Interviewer: The target is a tetracycline repressor-like protein from Streptomyces: MVSGTAAAAARSGTPWARAYRAAREQYRAVPRATLISLDERVTPAEIHPARLLHTEEMLAFLCAIGLGLEDAVHVRRRFLQDVFAFTLLIDHRYDRSDESVRAMMQQPVPAPWLAAHPDLDVPYARAAAELPTLTGDAYFERVVDDAIVLIEHRIRR

The starting design is an 88-residue minibinder: MRREEVLEKLYRALELLLDRISDEIFNDAWSIVSYAIFKYIMLDEDYEKVLRVVADYAKEFDGDNRKAFVEAFFEAFGDGEVRELVYR

Predicted starting complex, target first:
């Protein structure tokens, strides 16, 4: 475990961590939702009230835990971007891939890339390939932990 | 019902809607369900409140979209709880 501190365990149990996981699984379960959200021709002229209320209550939560409003806006944007990017770029590709591609995706630097270019002078890439593999779940938990560490830093400022 | 099972049924309802309503209406359905999940997961509100949020906004859809929404939830949950809340 790269970061297995008591503090990391506490962060993993927070409501914000649960929100990350739920949002990830929602996009993962309905992959076409990411494509629909990217289609600017589908965007309504007015925001649905549930989305505005959701936004309001996220900001209220973030302020209640100690963020200033400007930081809360930034943290909410980061949340949306982190989840969307991870599901689009990692989960959707992984879920459509066979076992050999899935294994490659879990490597810090894919072994086939290094094997294809044995004479290339890439010492950092070769060293990184020796690091432990990470599942998508473990990688996502690192994204979540980093986000919460950032929140904690902003609260303490 | 377990939290994980509730979430899976909500995702299934959204998936069922993809081919039954327009993309514009799907974005609204997505917003509604995302808000309900937020209340359930972050605010620790119970299952009944989640269904009430869904039903309250489903009532605002026009007749065909409302019917599609209610049917998708019936199929996903295996019961008529949302239907009862929408139609009284």
């Amino acid at each position: 475990m790269v970061s297995g501190t008591a503090a990391a365990a506490a962060r993993s149990g927070t409501p914000w961590a649960r929100a990350y996981r739920a949002a990830r699984e929602q996009y993962r379960a309905v992959p076409r939702a990411t494509l629909i959200s990217l289609d600017e021709r589908v965007t309504p002229a007015e925001i649905h009230p549930a989305r505005l209320l959701h936004t309001e209550e996220m900001l209220a939560f973030l302020c209640a835990i100690g963020l200033g409003l400007e930081d809360a806006v930034h943290v909410r944007r980061r949340f949306l971007q982190d989840v969307f990017a991870f599901t689009l770029l990692i989960d959707h590709r992984y879920d459509r891939s066979d076992e050999s591609v899935r294994a490659m995706m879990q490597q810090p630097v894919p072994a086939p890339w290094l094997a294809a270019h044995p004479d290339l002078d890439v010492p950092y890439a070769r060293a990184a390939a020796e690091l432990p593999t990470l599942t998508g779940d473990a990688y996502f938990e690192r994204v979540v932990d980093d986000a919460i560490v950032l929140i904690e830093h902003r609260i303490r400022r | 019902m377990r939290r994980e099972e509730v979430l899976e049924k909500l995702y299934r309802a959204l998936e069922l809607l993809l081919d039954r309503i327009s993309d514009e209406i799907f974005n609204d359905a997505w917003s509604i369900v995302s808000y309900a999940i937020f209340k359930y997961i972050m605010l620790d509100e119970d299952y009944e409140k989640v269904l009430r949020v869904v039903a309250d906004y489903a009532k605002e859809f026009d007749g065909d979209n409302r019917k599609a929404f209610v049917e998708a939830f019936f199929e996903a949950f295996g019961d008529g709880e949302v239907r009862e809340l929408v139609y009284r």

Where do they meet?

Designer: The binder's helix 2 lies across a mostly helical site, with helices 1 and 3 assisting. The target offers nonpolar patches around V30 and I36 and around M58 and F61, among charged R18, R32, R51 and E57. Every structure and binding verdict here is computed, not measured.

Interviewer: Call the best design so far the parent. How does E24D/M42L affect its affinity?

Designer: On helix 2, E24 touches target V42, while binder M42 nestles against target P15, W16, A19 and F61. Predicted affinity decreases. D24 hardly reaches target V42, and L42 keeps only P15 and F61. Lost packing at either position could be responsible.

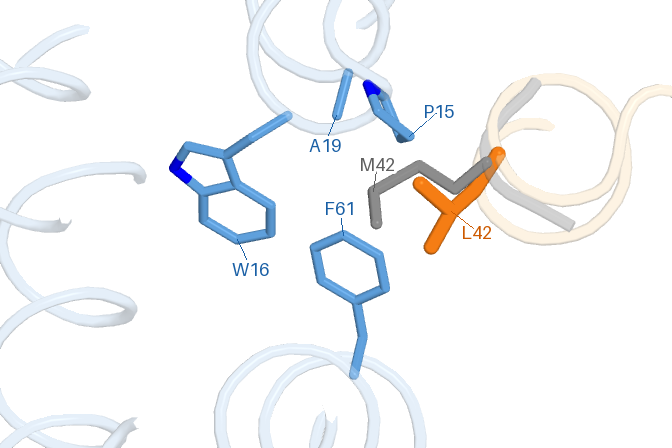
M42L, with the old side chain gray, the new one orange, and target P15, W16, A19 and F61 blue. Dashes in these pictures mark polar contacts in a single prediction; the description keeps to bonds found in a majority of the models.

Interviewer: Would M42W give me a better binder?

Designer: It replaces the same methionine beside target P15 and F61. No, the prediction is a worse binder. Tryptophan lies against target R18 and A22 instead, and binder I41 loses its backbone hydrogen bond to R18. The ring seems too bulky for the original niche.

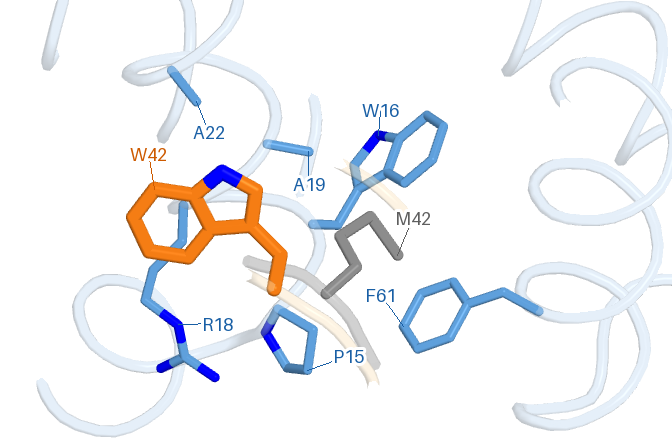
M42W with target P15, W16, R18, A19, A22 and F61.

Interviewer: Give me a call on F26G: keep, cut or indifferent?

Designer: F26, on helix 2, covers target A33 and I36. Cut; modelled binding worsens. Glycine only grazes I36, and binder L18 shifts toward the vacated patch. Removing the ring probably costs nonpolar burial, and glycine may loosen the helix.

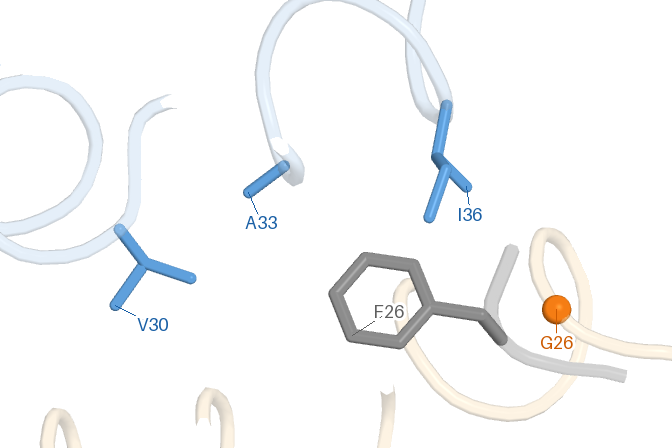
F26G with target V30, A33 and I36.

Interviewer: Is S34Q/I41V a favourable change?

Designer: On helix 2, S34 hydrogen-bonds to target Q26, and I41 rests against target R18. No, it is predicted to be strongly unfavourable. Q34 presses on target Q26 and H54 and bonds to Y27 instead, while V41 keeps R18 and adds target A22. Glutamine may crowd its spot, but neither replacement is isolated.

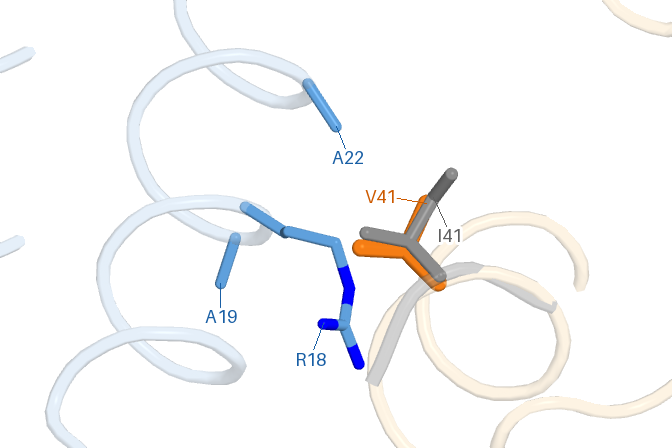
I41V with target R18, A19 and A22.

Interviewer: Could L14Y/I41V weaken the interaction?

Designer: L14, on helix 1, touches target Q26, and I41 holds target R18. Yes, weakening is expected. Y14 bonds to Q26's backbone and reaches target V30, and V41 again adds target A22. However, binder L18 and D19 lose their packing and salt bridge with target R32, which may outweigh those gains.

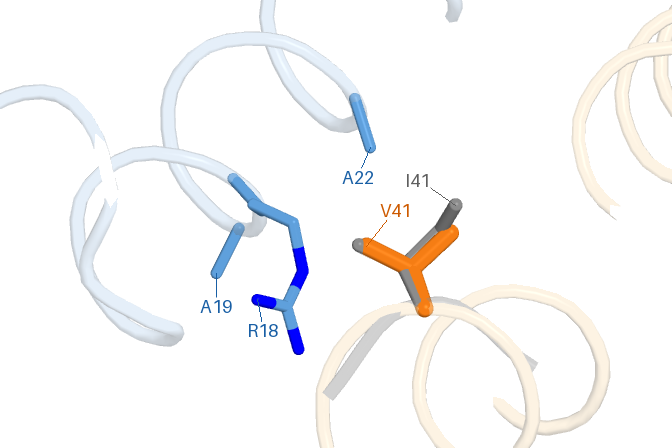
I41V, here paired with L14Y, beside target R18, A19 and A22.

Interviewer: Pick the word for S31D/M42V: stronger or weaker?

Designer: S31, on helix 2, hydrogen-bonds to target R51, and M42 fills the niche by target F61. Stronger, by prediction, so this variant becomes the parent. D31 forms a salt bridge with R51, while binder V42 keeps target P15, A19 and F61 but not W16. Charge pairing plausibly helps, though the credit can't be divided.

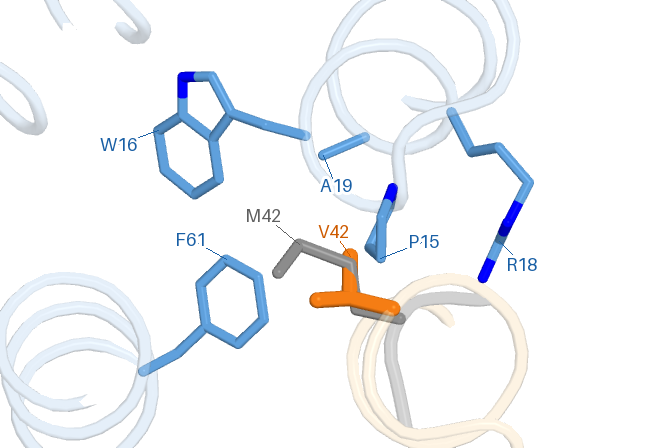
M42V with target P15, W16, R18, A19 and F61.

Interviewer: What does Y57D do to affinity?

Designer: In this parent, Y57 on helix 3 leans on target H48 and P49. Computed affinity decreases. Aspartate retains only H48, and is probably too short and polar to cover the proline.

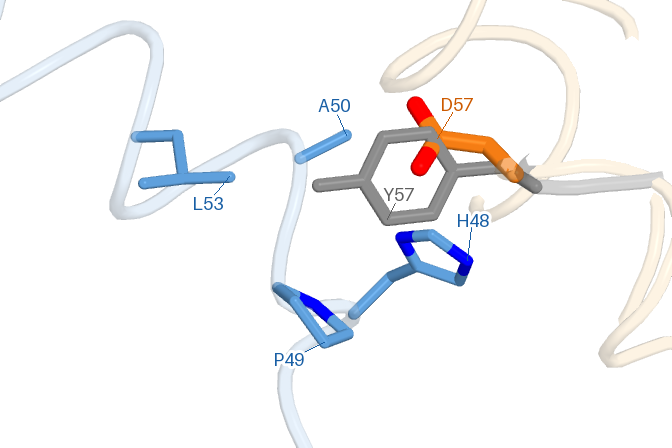
Y57D with target H48, P49, A50 and L53.

Interviewer: Would ordering N27M get me a better binder?

Designer: N27, on helix 2, just brushes target I36 and V42. No, the prediction is an equivalent binder, so the parent stays. Methionine settles onto I36, but binder Y11 loses its hydrogen bond to target A22's backbone. The changes may cancel.

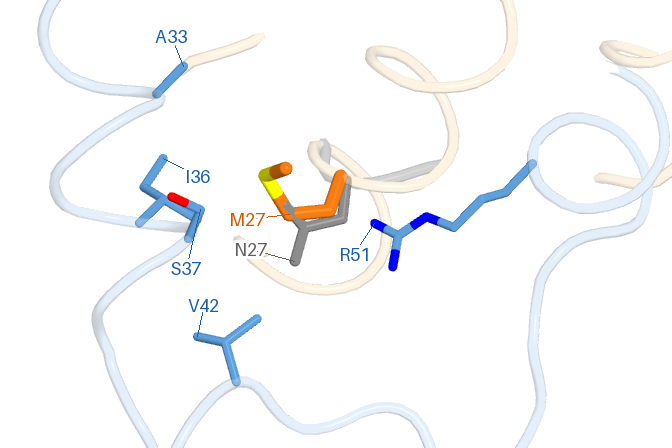
N27M with target A33, I36, S37, V42 and R51.

Interviewer: Keep, cut or indifferent on L18I/L43Q?

Designer: L18, on helix 1, contacts target V30 and R32, with a backbone hydrogen bond to R32. Binder L43 skims target E57 and F61. Cut; predicted binding worsens. I18 trades V30 for target I36 and loses that bond, while Q43 stays peripheral. Binder I41 and D44 also lose their polar links to target R18, so looser holds on both arginines may be the cause.

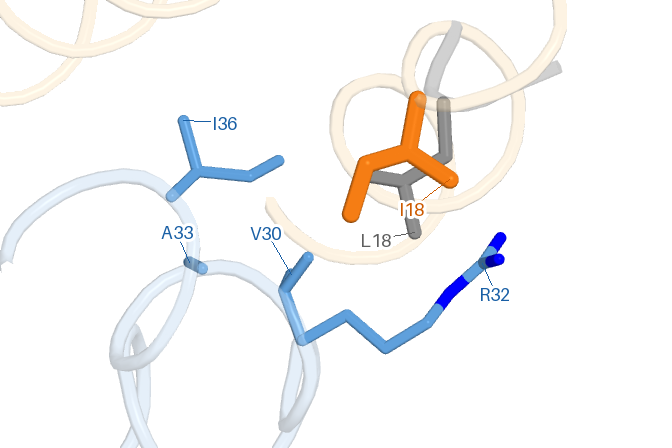
L18I with target V30, R32, A33 and I36.

Interviewer: Would you call R3W favourable?

Designer: R3, on helix 1, sits near the like charge of target R18. No, it is modelled as unfavourable. Tryptophan removes that repulsion and finds no lasting target contact. The contacts don't explain the decline.

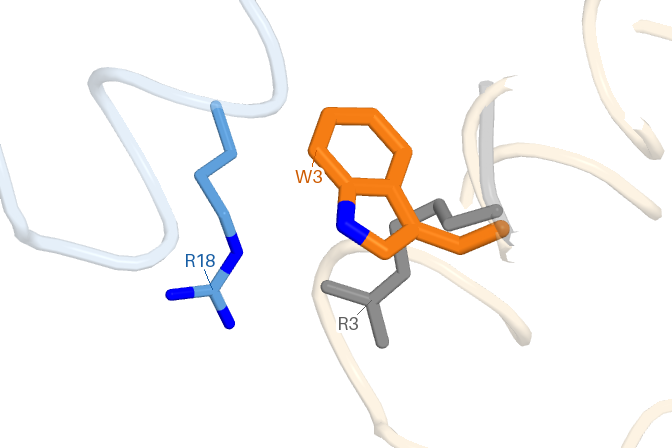
R3W with target R18.

Interviewer: Might F38I weaken the interaction?

Designer: F38, on helix 2, lies against target H54, E57 and M58. Yes, a large weakening is predicted. The variant can't be placed reliably on the target, so its contacts are unknown. The broad ring may be an anchor that isoleucine can't mimic.

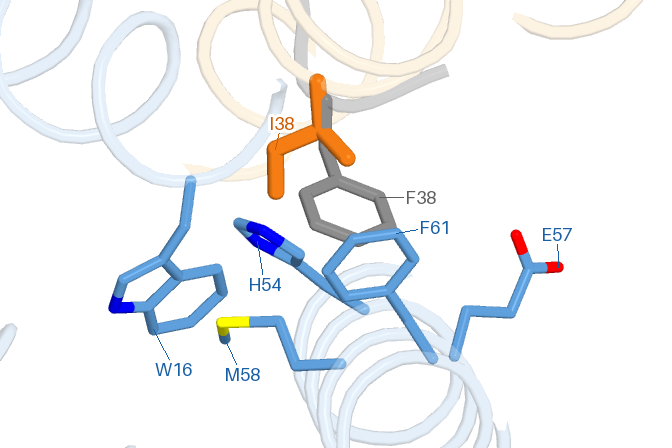
F38I laid onto the parent's pose, with target W16, H54, E57, M58 and F61.

Interviewer: Stronger or weaker for Y11S/D31L?

Designer: Y11, on helix 1, bonds to target A22's backbone and covers E25, Q26 and A29. Binder D31 pairs with target R51. Far weaker, by prediction. Serine scarcely reaches the target, and leucine touches R51 without a salt bridge. Either loss could matter, or both.

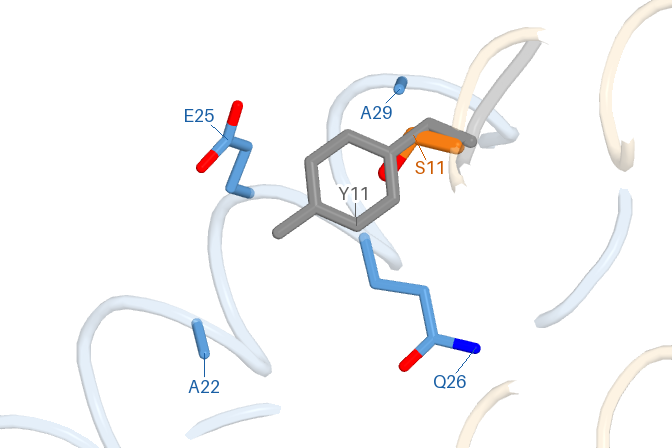
Y11S with target A22, E25, Q26 and A29.

Interviewer: Evaluate the effect of L18V on affinity.

Designer: L18 still meets target V30 and R32. Predicted affinity increases, and this variant becomes the parent. Valine preserves those contacts and the backbone bond to R32, while binder F26 now reaches V30. Perhaps the smaller side chain makes room for that ring without the shift seen in the isoleucine variant.

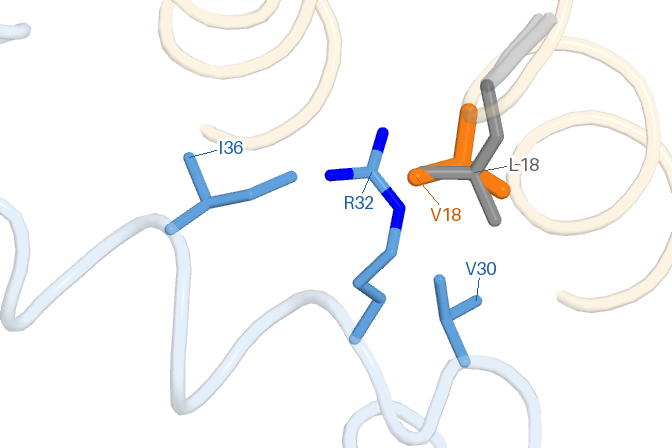
L18V with target V30, R32 and I36.

Interviewer: Would D31S/V42D be a better binder than I have now?

Designer: D31 pairs with target R51, and binder V42 touches target P15, A19 and F61. No, a much worse one is expected. S31 contacts target A50 and R51 without the salt bridge. D42 gains a backbone bond to target R18 but leaves P15 and F61. A charge in that nonpolar niche is probably costly, though the effects are entangled.

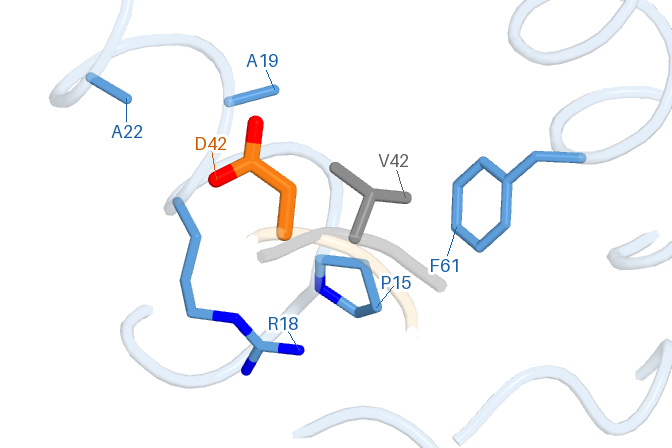
V42D with target P15, R18, A19, A22 and F61.

Interviewer: Your call on S34N: keep, cut or indifferent?

Designer: S34 hydrogen-bonds to target Q26. Cut; computed binding worsens. Asparagine touches target H54 instead. Glutamine also lost the Q26 bond, suggesting that serine's short reach suits this spot.

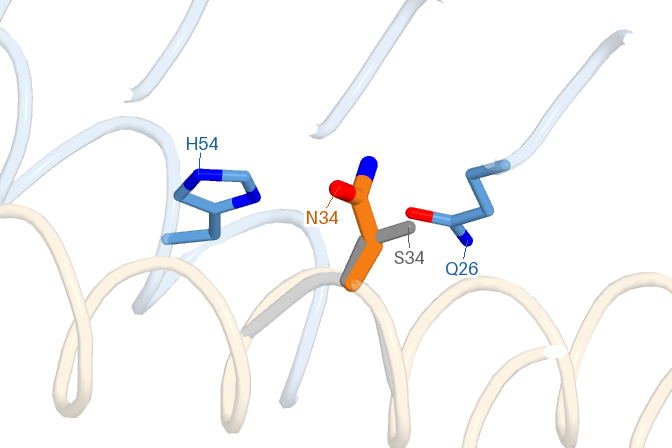
S34N with target Q26 and H54.

Interviewer: Is K39Y favourable for binding?

Designer: K39, on helix 2, forms a salt bridge with target E57. No, the prediction is sharply unfavourable. Tyrosine rests against E57 but can't balance its charge, which likely outweighs the packing gained elsewhere.

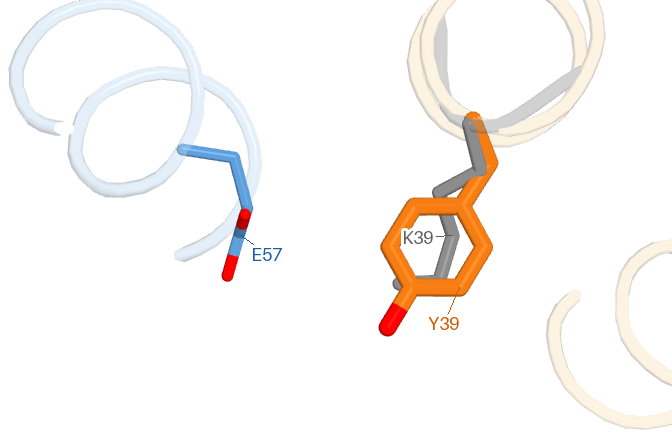
K39Y with target E57.

Interviewer: Could W30F/I41M weaken binding?

Designer: W30, on helix 2, spans target Q26, Y27, V30 and A33, while I41 now lies against target R18 and A22. Yes, modelled binding weakens. F30 gains a backbone bond to Q26 but loses V30, and M41 keeps only its backbone bond to R18. Thinner packing at either position may explain it.

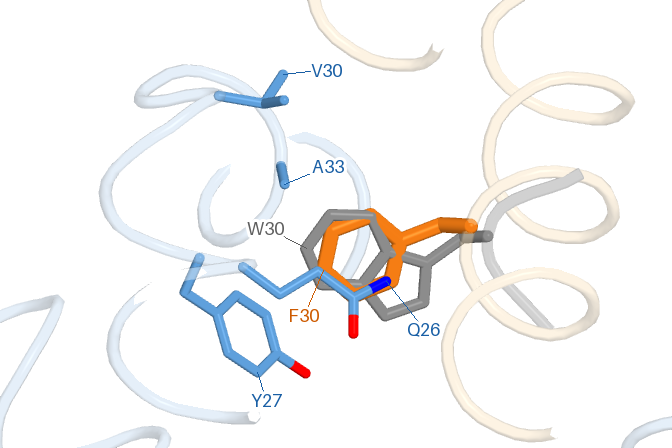
W30F with target Q26, Y27, V30 and A33.

Interviewer: Which design comes out best?

Designer: The one carrying L18V/S31D/M42V, predicted to bind far better than the start, with a confidently modelled interface: MRREEVLEKLYRALELLVDRISDEIFNDAWDIVSYAIFKYIVLDEDYEKVLRVVADYAKEFDGDNRKAFVEAFFEAFGDGEVRELVYR

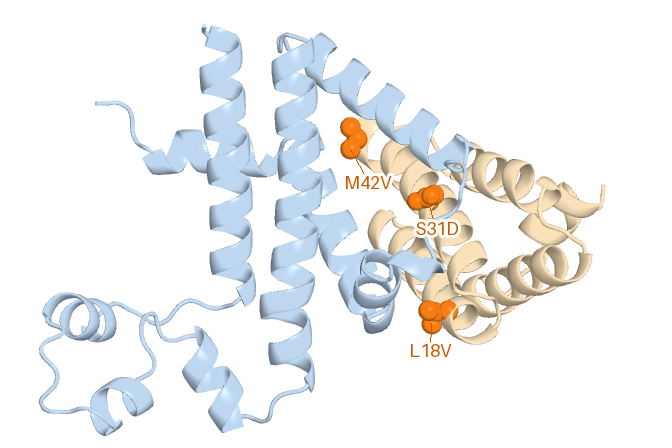
The final complex, with the target pale blue, the binder pale orange, and the L18V/S31D/M42V side chains as orange spheres.

Interviewer: What does this target want from a binder?

Designer: The predictions favor aromatic packing along helix 2, supported by complementary charges. Single replacements argue most strongly for F38 against target H54, E57 and M58, and for positive K39 opposite target E57. They also support rings at binder positions 26 and 57, compact valine at 18, small polar serine at 34 and, for unclear reasons, arginine at 3.

Paired replacements suggest, less firmly, aspartate at 31 facing target R51, a small nonpolar residue at 42, and retaining binder Y11 and W30. The predictions discourage shrinking the interface rings, lengthening residue 34, putting bulk or charge at 42, and gaining contacts at the expense of polar links to target R18, R32, R51 or E57.